Researcher: The target is the addiction module antidote protein from Helicobacter, possibly just one domain of it.

Target sequence: MVTFSDLDISRYLNTEEKRLAYLNAMLEDGDEAQIKRALRDIAKAEGKTLKSPQKSLLQALKELGFVLEAKACKNA

Starting antibody Fv, numbered sequentially along each chain: VH: QVQLKESGPGLVAPSQSLSITCTVSGFSLRNHRVHWVRQPPGKGLEWLGVISTLGSAYYNSALMSRLSINRDNSKSQVFLKLNSLQTDDTAIYYCAREIYVGGFVIAYWGQGTLVTVSA VL: DIQMTQSPASLSASVGETVTITCRASENIGPLLAWYQHKQGKSPQLLVYNMPNLAEGVPSRFSGSGSGTQFSLKINSLQPEDFGSYYCQHSGFNVYTFGGGTKLEIK

Predicted starting complex, target first:
Amino acid sequence: MVTFSDLDISRYLNTEEKRLAYLNAMLEDGDEAQIKRALRDIAKAEGKTLKSPQKSLLQALKELGFVLEAKACKNA
Amino acid sequence: QVQLKESGPGLVAPSQSLSITCTVSGFSLRNHRVHWVRQPPGKGLEWLGVISTLGSAYYNSALMSRLSINRDNSKSQVFLKLNSLQTDDTAIYYCAREIYVGGFVIAYWGQGTLVTVSA
Amino acid sequence: DIQMTQSPASLSASVGETVTITCRASENIGPLLAWYQHKQGKSPQLLVYNMPNLAEGVPSRFSGSGSGTQFSLKINSLQPEDFGSYYCQHSGFNVYTFGGGTKLEIK
Repeated sequence: MVTFSDLDISRYLNTEEKRLAYLNAMLEDGDEAQIKRALRDIAKAEGKTLKSPQKSLLQALKELGFVLEAKACKNA
Repeated sequence: QVQLKESGPGLVAPSQSLSITCTVSGFSLRNHRVHWVRQPPGKGLEWLGVISTLGSAYYNSALMSRLSINRDNSKSQVFLKLNSLQTDDTAIYYCAREIYVGGFVIAYWGQGTLVTVSA
Repeated sequence: DIQMTQSPASLSASVGETVTITCRASENIGPLLAWYQHKQGKSPQLLVYNMPNLAEGVPSRFSGSGSGTQFSLKINSLQPEDFGSYYCQHSGFNVYTFGGGTKLEIK
């Protein structure tokens, strides 16, 4: 039986393009825990520590230098 | 039990369009991305694209000008369309679902449907 | 897109032998690589993901190794059911790339 092993993706998030692709994939398709994990991984990749990791998605995005853009979903 | 099943036209003429439907069961399509992969006869697997739960599609750059992927969650269906067919588009076409394991990895596959593009 | 170079393209071996298949990524992809088995007339089957994790139900004679740009799949003590084709795949976030494949044939 294969058990879960920790994935440390932060070392491979070494360009803005990779960090954005990861973030957007998790924002589109991840649950809340997966999104929080992605924000911590991106912060670690940038050498940052999120001040309030449990409080606000918007606050975490601003700390990491991202902005949200809204798009209408066809299948939502 | 997770199942995916492809339904396609079998035989299509060159220059026409291919449409394949992937029907899923045993899970809620609303919560999962779906991939498309093909294998031409005697060749390897080729990833075609993925559609997000929100309907955004991402494509193999070599095929993106001819491909579209769409979903209808209420019908538990995902659709592949490939335009301007050539004979080298002959392949077995698969739809597939991923699992989350710290990233998304393709794990569940349909049985595949053969599409032949014949002049 | 990331390029995945897989070698050898074909390999002949006997039951009981140990074989190694390699895959090279065009850039550092960390552990984000999967291995698939694909037998004629069947659907592909996940063997290894996010190096070196074995998928559920996969025999322990299969093992993956590597990270970064260089990856291997090792099959110890080949069984008759192990003959077929093997593919590595970079499991990116929105773009995925298969290697060219390795056909493993009985000698």

Modeller: All structures and outcomes here are computed rather than measured, with each mutation judged by how a prediction model rates the interface.

Researcher: The first step is light-chain L32S, in CDR-L1. What happens?

Modeller: It is predicted to be tolerated, with no real gain, so the parent sequence stays. Leucine rests against target L7, whereas the smaller, polar serine meets target Y12. Heavy-chain Y100 and V101 gain hydrogen bonds to target Y22 and L7, which may offset the lost hydrophobic contact.

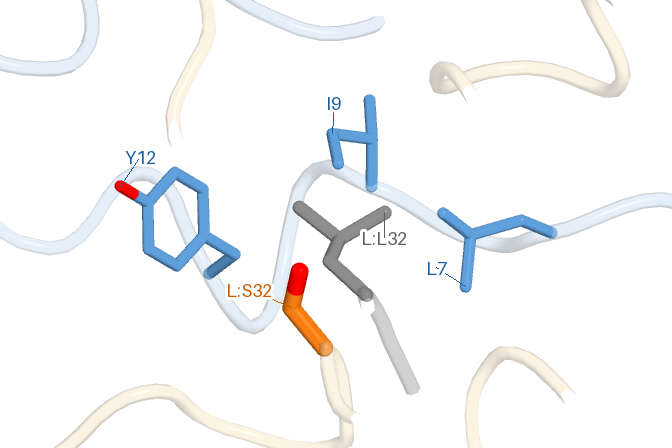
Light-chain L32S near target L7, I9 and Y12, with the old side chain gray, the new one orange and target residues blue. Only one of the repeated predictions is pictured each time, with dashes for its possible hydrogen bonds; the description keeps to bonds found in a majority of the models.

Researcher: What about heavy-chain R33H, in CDR-H1?

Modeller: The modelled interaction gets much weaker. Arginine lies against target D29 and forms a salt bridge with it. Histidine is shorter and mostly uncharged, so it probably cannot replace that pairing, though the model finds no reliable placement for this variant.

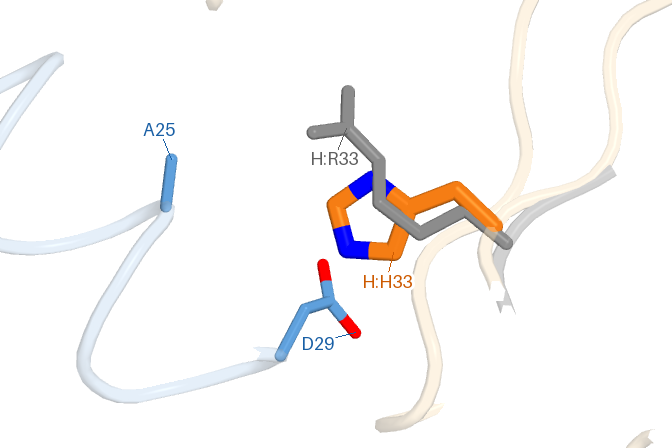
Heavy-chain R33H, laid onto the parent's pose, near target A25 and D29.

Researcher: And heavy-chain R33Y?

Modeller: That is predicted to be severely damaging, and again the complex has no trustworthy arrangement. Tyrosine offers bulk and a hydroxyl but no positive charge, which suggests those cannot substitute for the salt bridge to target D29.

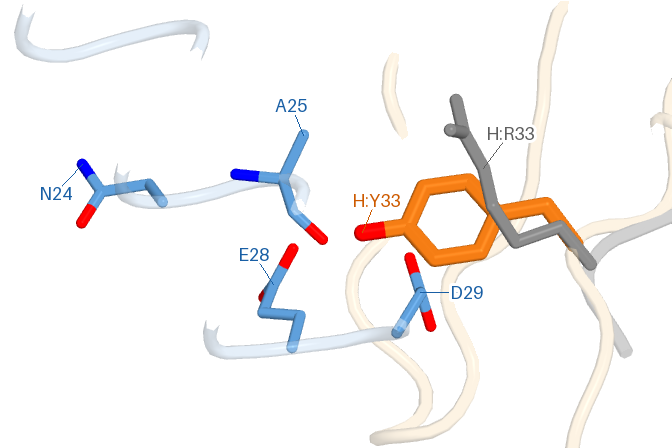
Heavy-chain R33Y, laid onto the parent's pose, near target N24, A25, E28 and D29.

Researcher: How does light-chain N53Q, in CDR-L2, fare?

Modeller: It is level with the parent sequence by the score and is not kept. Asparagine only grazes target S5, and the longer glutamine makes no consistent contact, so this position seems to contribute little.

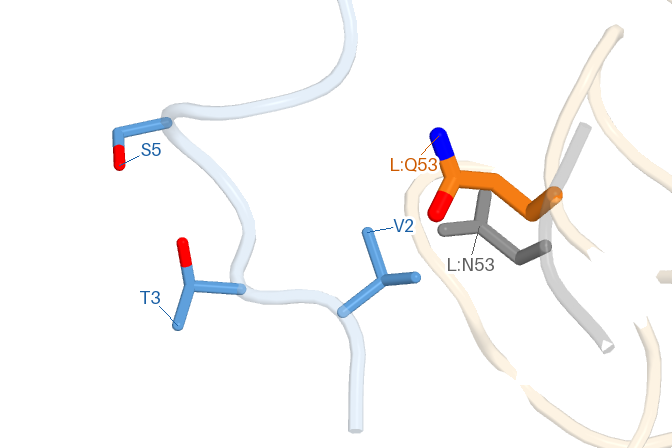
Light-chain N53Q near target V2, T3 and S5.

Researcher: Next is light-chain N28W/F93W, in CDR-L1 and CDR-L3.

Modeller: The pair is predicted to be tolerated, leaving the parent sequence in place. Light-chain W28 keeps asparagine's contact with target Y12 and adds R11. Light-chain W93 holds on to target I9, L13 and Y22, trading A21 for Y12 and A25. The binder shifts, and light-chain H90 gains a hydrogen bond to target Y12. This largely hydrophobic surface seems to accept bigger rings without rewarding them.

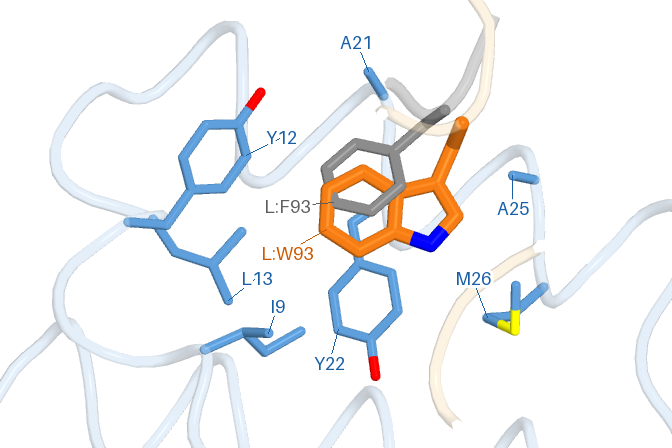
Light-chain F93W among target I9, Y12, L13, A21, Y22, A25 and M26.

Researcher: What does light-chain G92P do in CDR-L3?

Modeller: The modelled interaction gets stronger, and this becomes the parent sequence. Glycine has no lasting contact, and proline only brushes target Y12. Nearby, light-chain L32 and F93 now meet that tyrosine while light-chain P31 leaves it, and F93 also trades target A21 for M26. Proline restricts the backbone, so it may help by holding the loop in a suitable shape.

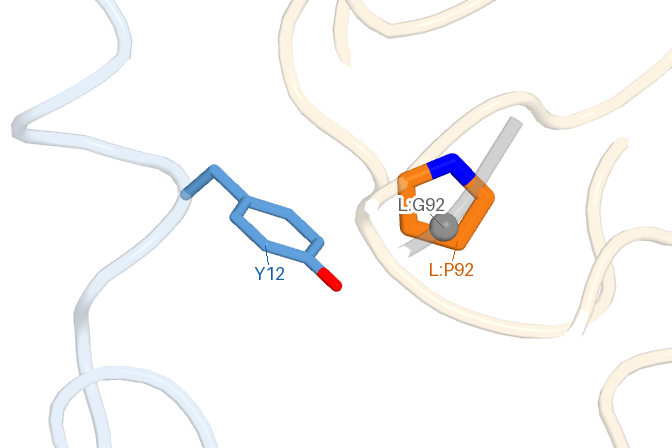
Light-chain G92P beside target Y12.

Researcher: Then heavy-chain S52W, in CDR-H2?

Modeller: It is predicted to be advantageous and joins light-chain G92P in the parent sequence. Serine contacts only target E28, with a hydrogen bond, while tryptophan spreads across the helix at target N24, A25, E28 and D29. The backbone of heavy-chain L54, G55 and S56 also gains hydrogen bonds to that glutamate. The broad ring plausibly seats the loop so that it can cradle the carboxylate.

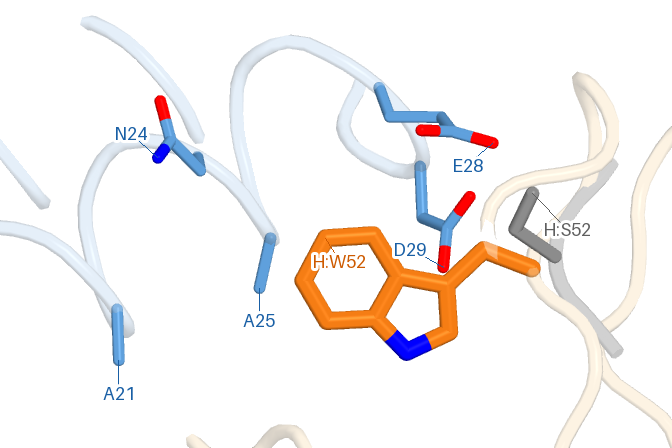
Heavy-chain S52W near target A21, N24, A25, E28 and D29.

Researcher: What if that position changes again, with heavy-chain W52Q?

Modeller: The variant is inferior by the score, so tryptophan stays. Glutamine hydrogen-bonds to target E28 and still touches D29, but gives up N24 and A25. Covering the helix appears to be worth more here than a side-chain hydrogen bond.

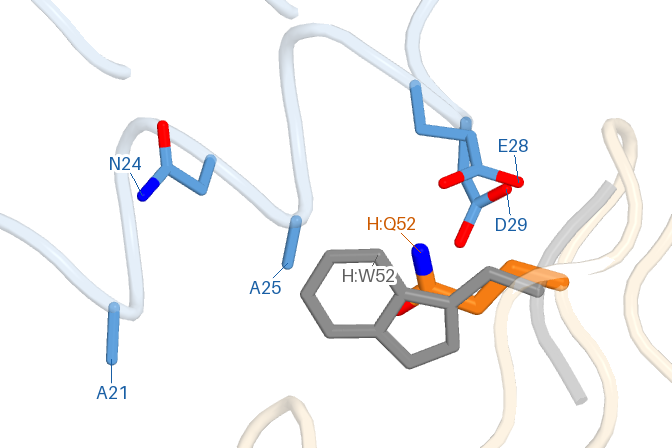
Heavy-chain W52Q near target A21, N24, A25, E28 and D29.

Researcher: And heavy-chain W52S/light-chain G30S, the latter in CDR-L1?

Modeller: By the model, it is about as likely to bind as the parent sequence, which stays. Heavy-chain S52 is back to contacting only target E28, and the loop's newly gained backbone hydrogen bonds disappear. Light-chain S30 skims target Y12 as glycine does, while light-chain H90 gains a hydrogen bond to it. Since serine alone at heavy-chain 52 trails tryptophan, the light-chain mutation may be compensating.

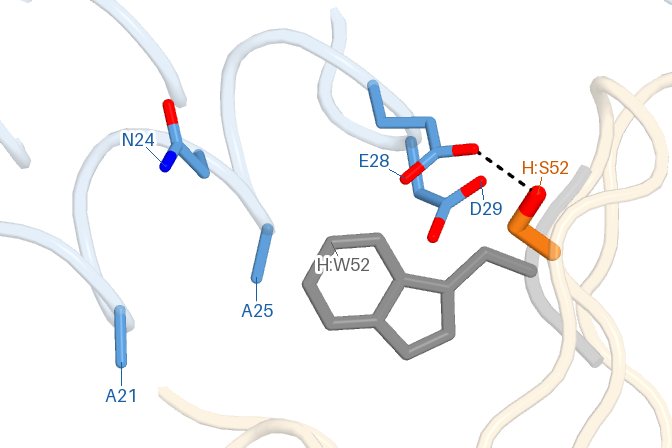
Heavy-chain W52S near target A21, N24, A25, E28 and D29.

Researcher: How about heavy-chain A107V, in CDR-H3?

Modeller: The modelled interaction is essentially unchanged, and the mutation is not taken up at this step. Neither alanine nor the bulkier valine makes steady contact with the target.

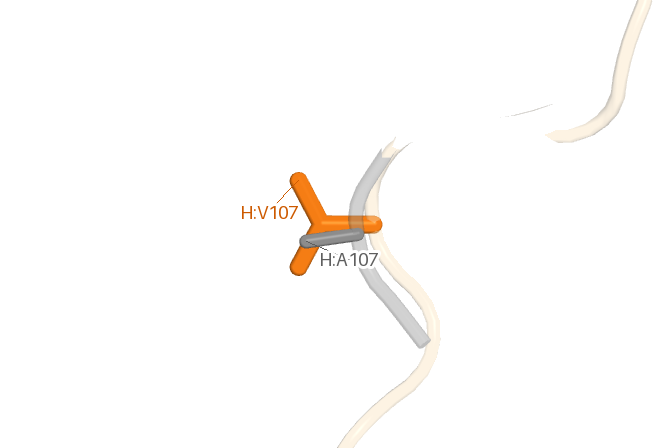
Heavy-chain A107V, with no target residue close enough to draw.

Researcher: What comes of heavy-chain R33F?

Modeller: The design is far less likely to bind, by the model. Phenylalanine sits against target A25 and D29 but cannot form arginine's salt bridge. Heavy-chain T53 also loses its hydrogen bonds to that aspartate. A nonpolar ring apparently leaves the charge without suitable partners.

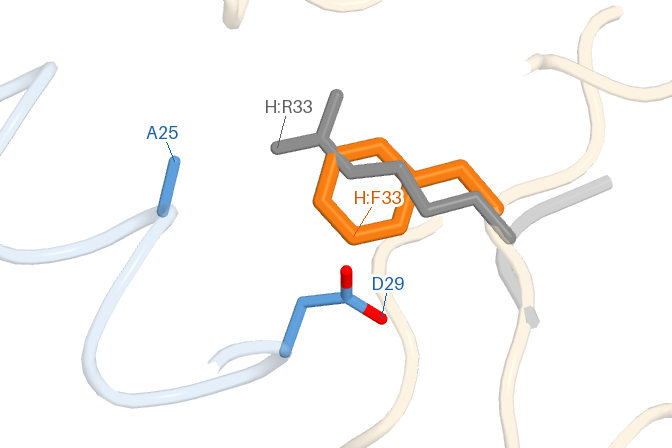
Heavy-chain R33F near target A25 and D29.

Researcher: Next comes heavy-chain W52N/Y100S, in CDR-H2 and CDR-H3.

Modeller: Together they are predicted to be highly damaging. Heavy-chain N52 offers a hydrogen bond to target E28 in place of tryptophan's broad cover, and the backbone bonds from heavy-chain L54 and G55 to that glutamate go. Heavy-chain Y100 lies against target M26 and Q34, whereas serine only hydrogen-bonds to Q34. Both mutations remove aromatic surface, a likely cost, but their shares cannot be separated.

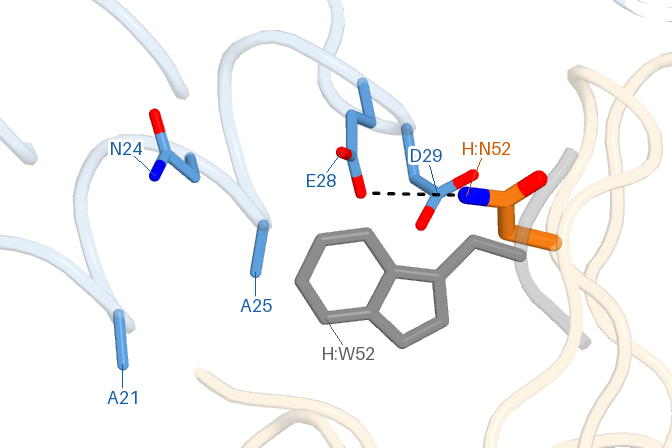
Heavy-chain W52N near target A21, N24, A25, E28 and D29.

Researcher: What about heavy-chain S56T/light-chain F93Y, in CDR-H2 and CDR-L3?

Modeller: They tie with the parent sequence by the score and are left out. Threonine retains a hydroxyl and, like serine, hydrogen-bonds to target E28 through both backbone and side chain. Tyrosine keeps phenylalanine's contacts with target Y22 and A25, exchanging Y12 for M26. Each preserves the original chemistry, which probably explains the tie.

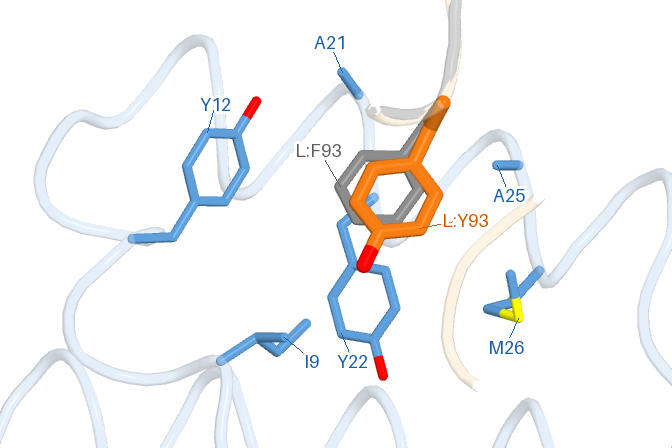
Light-chain F93Y among target I9, Y12, A21, Y22, A25 and M26.

Researcher: And heavy-chain R33K/light-chain N50K, in CDR-H1 and CDR-L2?

Modeller: The modelled interaction becomes far weaker. Heavy-chain K33 still forms a salt bridge with target D29, but the binder moves and heavy-chain T53 shifts its bonding toward target E28. Light-chain K50 loses asparagine's contact with target L7. Lysine may lack the geometry of arginine's flat guanidinium, or a charge may be unwelcome beside that leucine. Either mutation could be responsible.

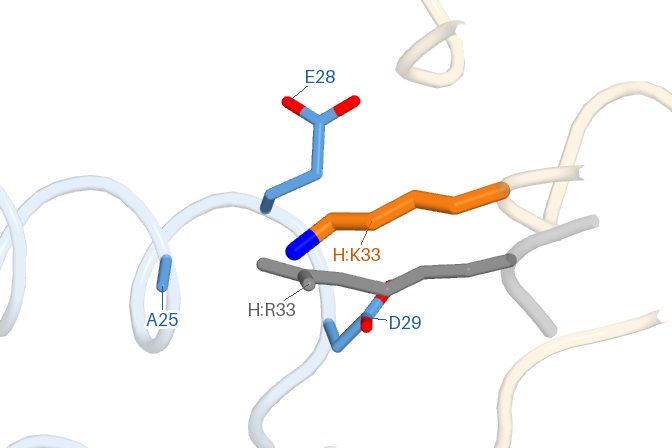
Heavy-chain R33K near target A25, E28 and D29.

Researcher: How does heavy-chain Y100L compare?

Modeller: It is predicted to be tolerated, without displacing the parent sequence. Leucine touches target M26 and Q34 just as tyrosine does, and heavy-chain F104 picks up target A25. Hydrophobic bulk seems sufficient here, even without a ring or hydroxyl.

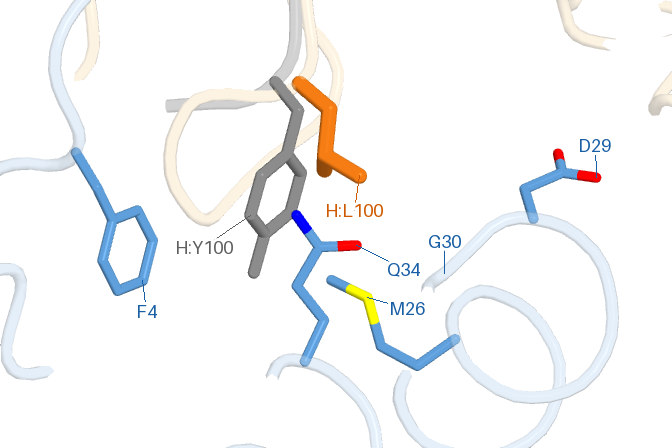
Heavy-chain Y100L near target F4, M26, D29, G30 and Q34.

Researcher: What happens with heavy-chain S56D?

Modeller: It is greatly inferior by the score. Serine hydrogen-bonds to target E28, while aspartate loses steady contact, probably because the two negative charges repel. Heavy-chain T53 also loses backbone-mediated bonds to target E28 and D29. A new salt bridge from heavy-chain R33 to target E28 does not make up for this.

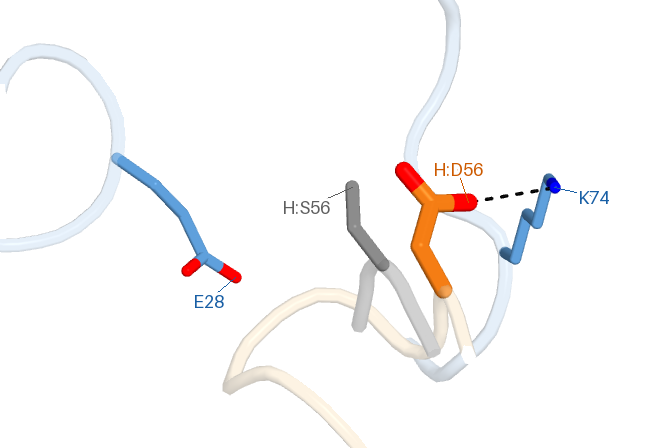
Heavy-chain S56D near target E28 and K74.

Researcher: And heavy-chain A107V/light-chain G30S?

Modeller: This combination is more likely to bind, by the model, and both mutations are kept. Valine remains away from the target. Serine lightly touches target R11 as well as Y12, light-chain P31 meets target R11, and light-chain H90 hydrogen-bonds to target Y12. Since valine alone is neutral, serine probably helps, perhaps by steadying CDR-L1, though it may need the valine. The H90 bond is an incomplete explanation, because it also appears in variants that only tie.

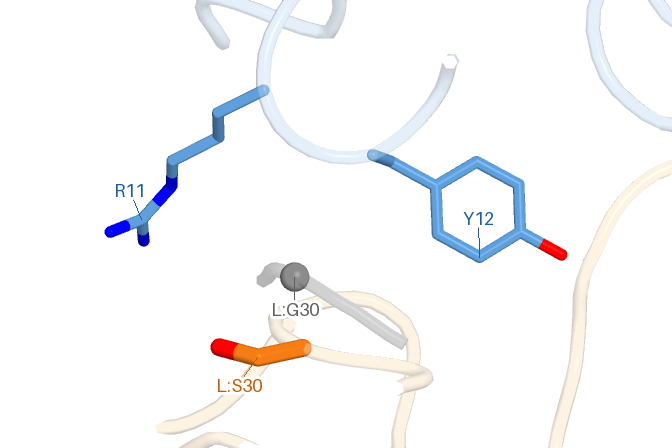
Light-chain G30S near target R11 and Y12.

Researcher: Which design is best overall?

Modeller: The one carrying heavy-chain S52W/A107V and light-chain G30S/G92P. It is far superior to the start by the score, although its predicted interface is only moderately confident.

Final sequence: VH: QVQLKESGPGLVAPSQSLSITCTVSGFSLRNHRVHWVRQPPGKGLEWLGVIWTLGSAYYNSALMSRLSINRDNSKSQVFLKLNSLQTDDTAIYYCAREIYVGGFVIVYWGQGTLVTVSA VL: DIQMTQSPASLSASVGETVTITCRASENISPLLAWYQHKQGKSPQLLVYNMPNLAEGVPSRFSGSGSGTQFSLKINSLQPEDFGSYYCQHSPFNVYTFGGGTKLEIK

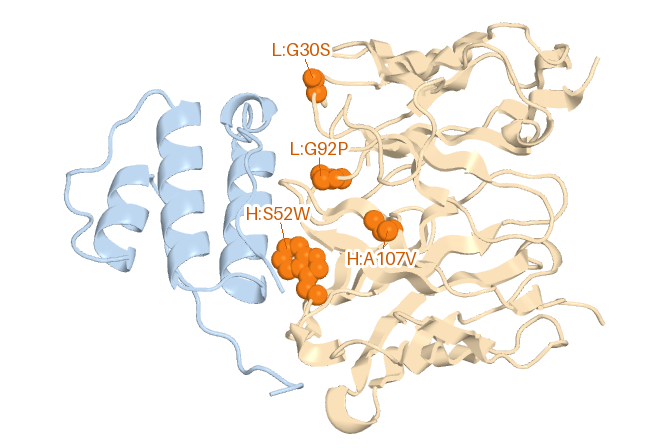
The whole final complex, with the target pale blue, the binder pale orange and side chains that differ from the start as orange spheres.

Researcher: So what does this target want from a binder?

Modeller: Above all, the predictions favor good partners for its acidic E28 and D29. That means arginine at heavy-chain 33 for the salt bridge, heavy-chain T53 and the CDR-H2 backbone for hydrogen bonds, and a small hydroxyl side chain at heavy-chain 56. Tryptophan is preferred at heavy-chain 52, lying across the target helix.

They also favor hydrophobic bulk at heavy-chain 100 against target M26, and an aromatic ring at light-chain 93 against the patch formed by target I9, Y12, L13 and Y22. Near target Y12, proline at light-chain 92 is favored, as is serine at light-chain 30 when paired with heavy-chain V107, possibly because they shape the loops.

The changes to avoid, by these predictions, are replacing heavy-chain R33, putting an acid at heavy-chain 56 beside target E28, and swapping the large side chains at heavy-chain 52 and 100 for small polar ones together.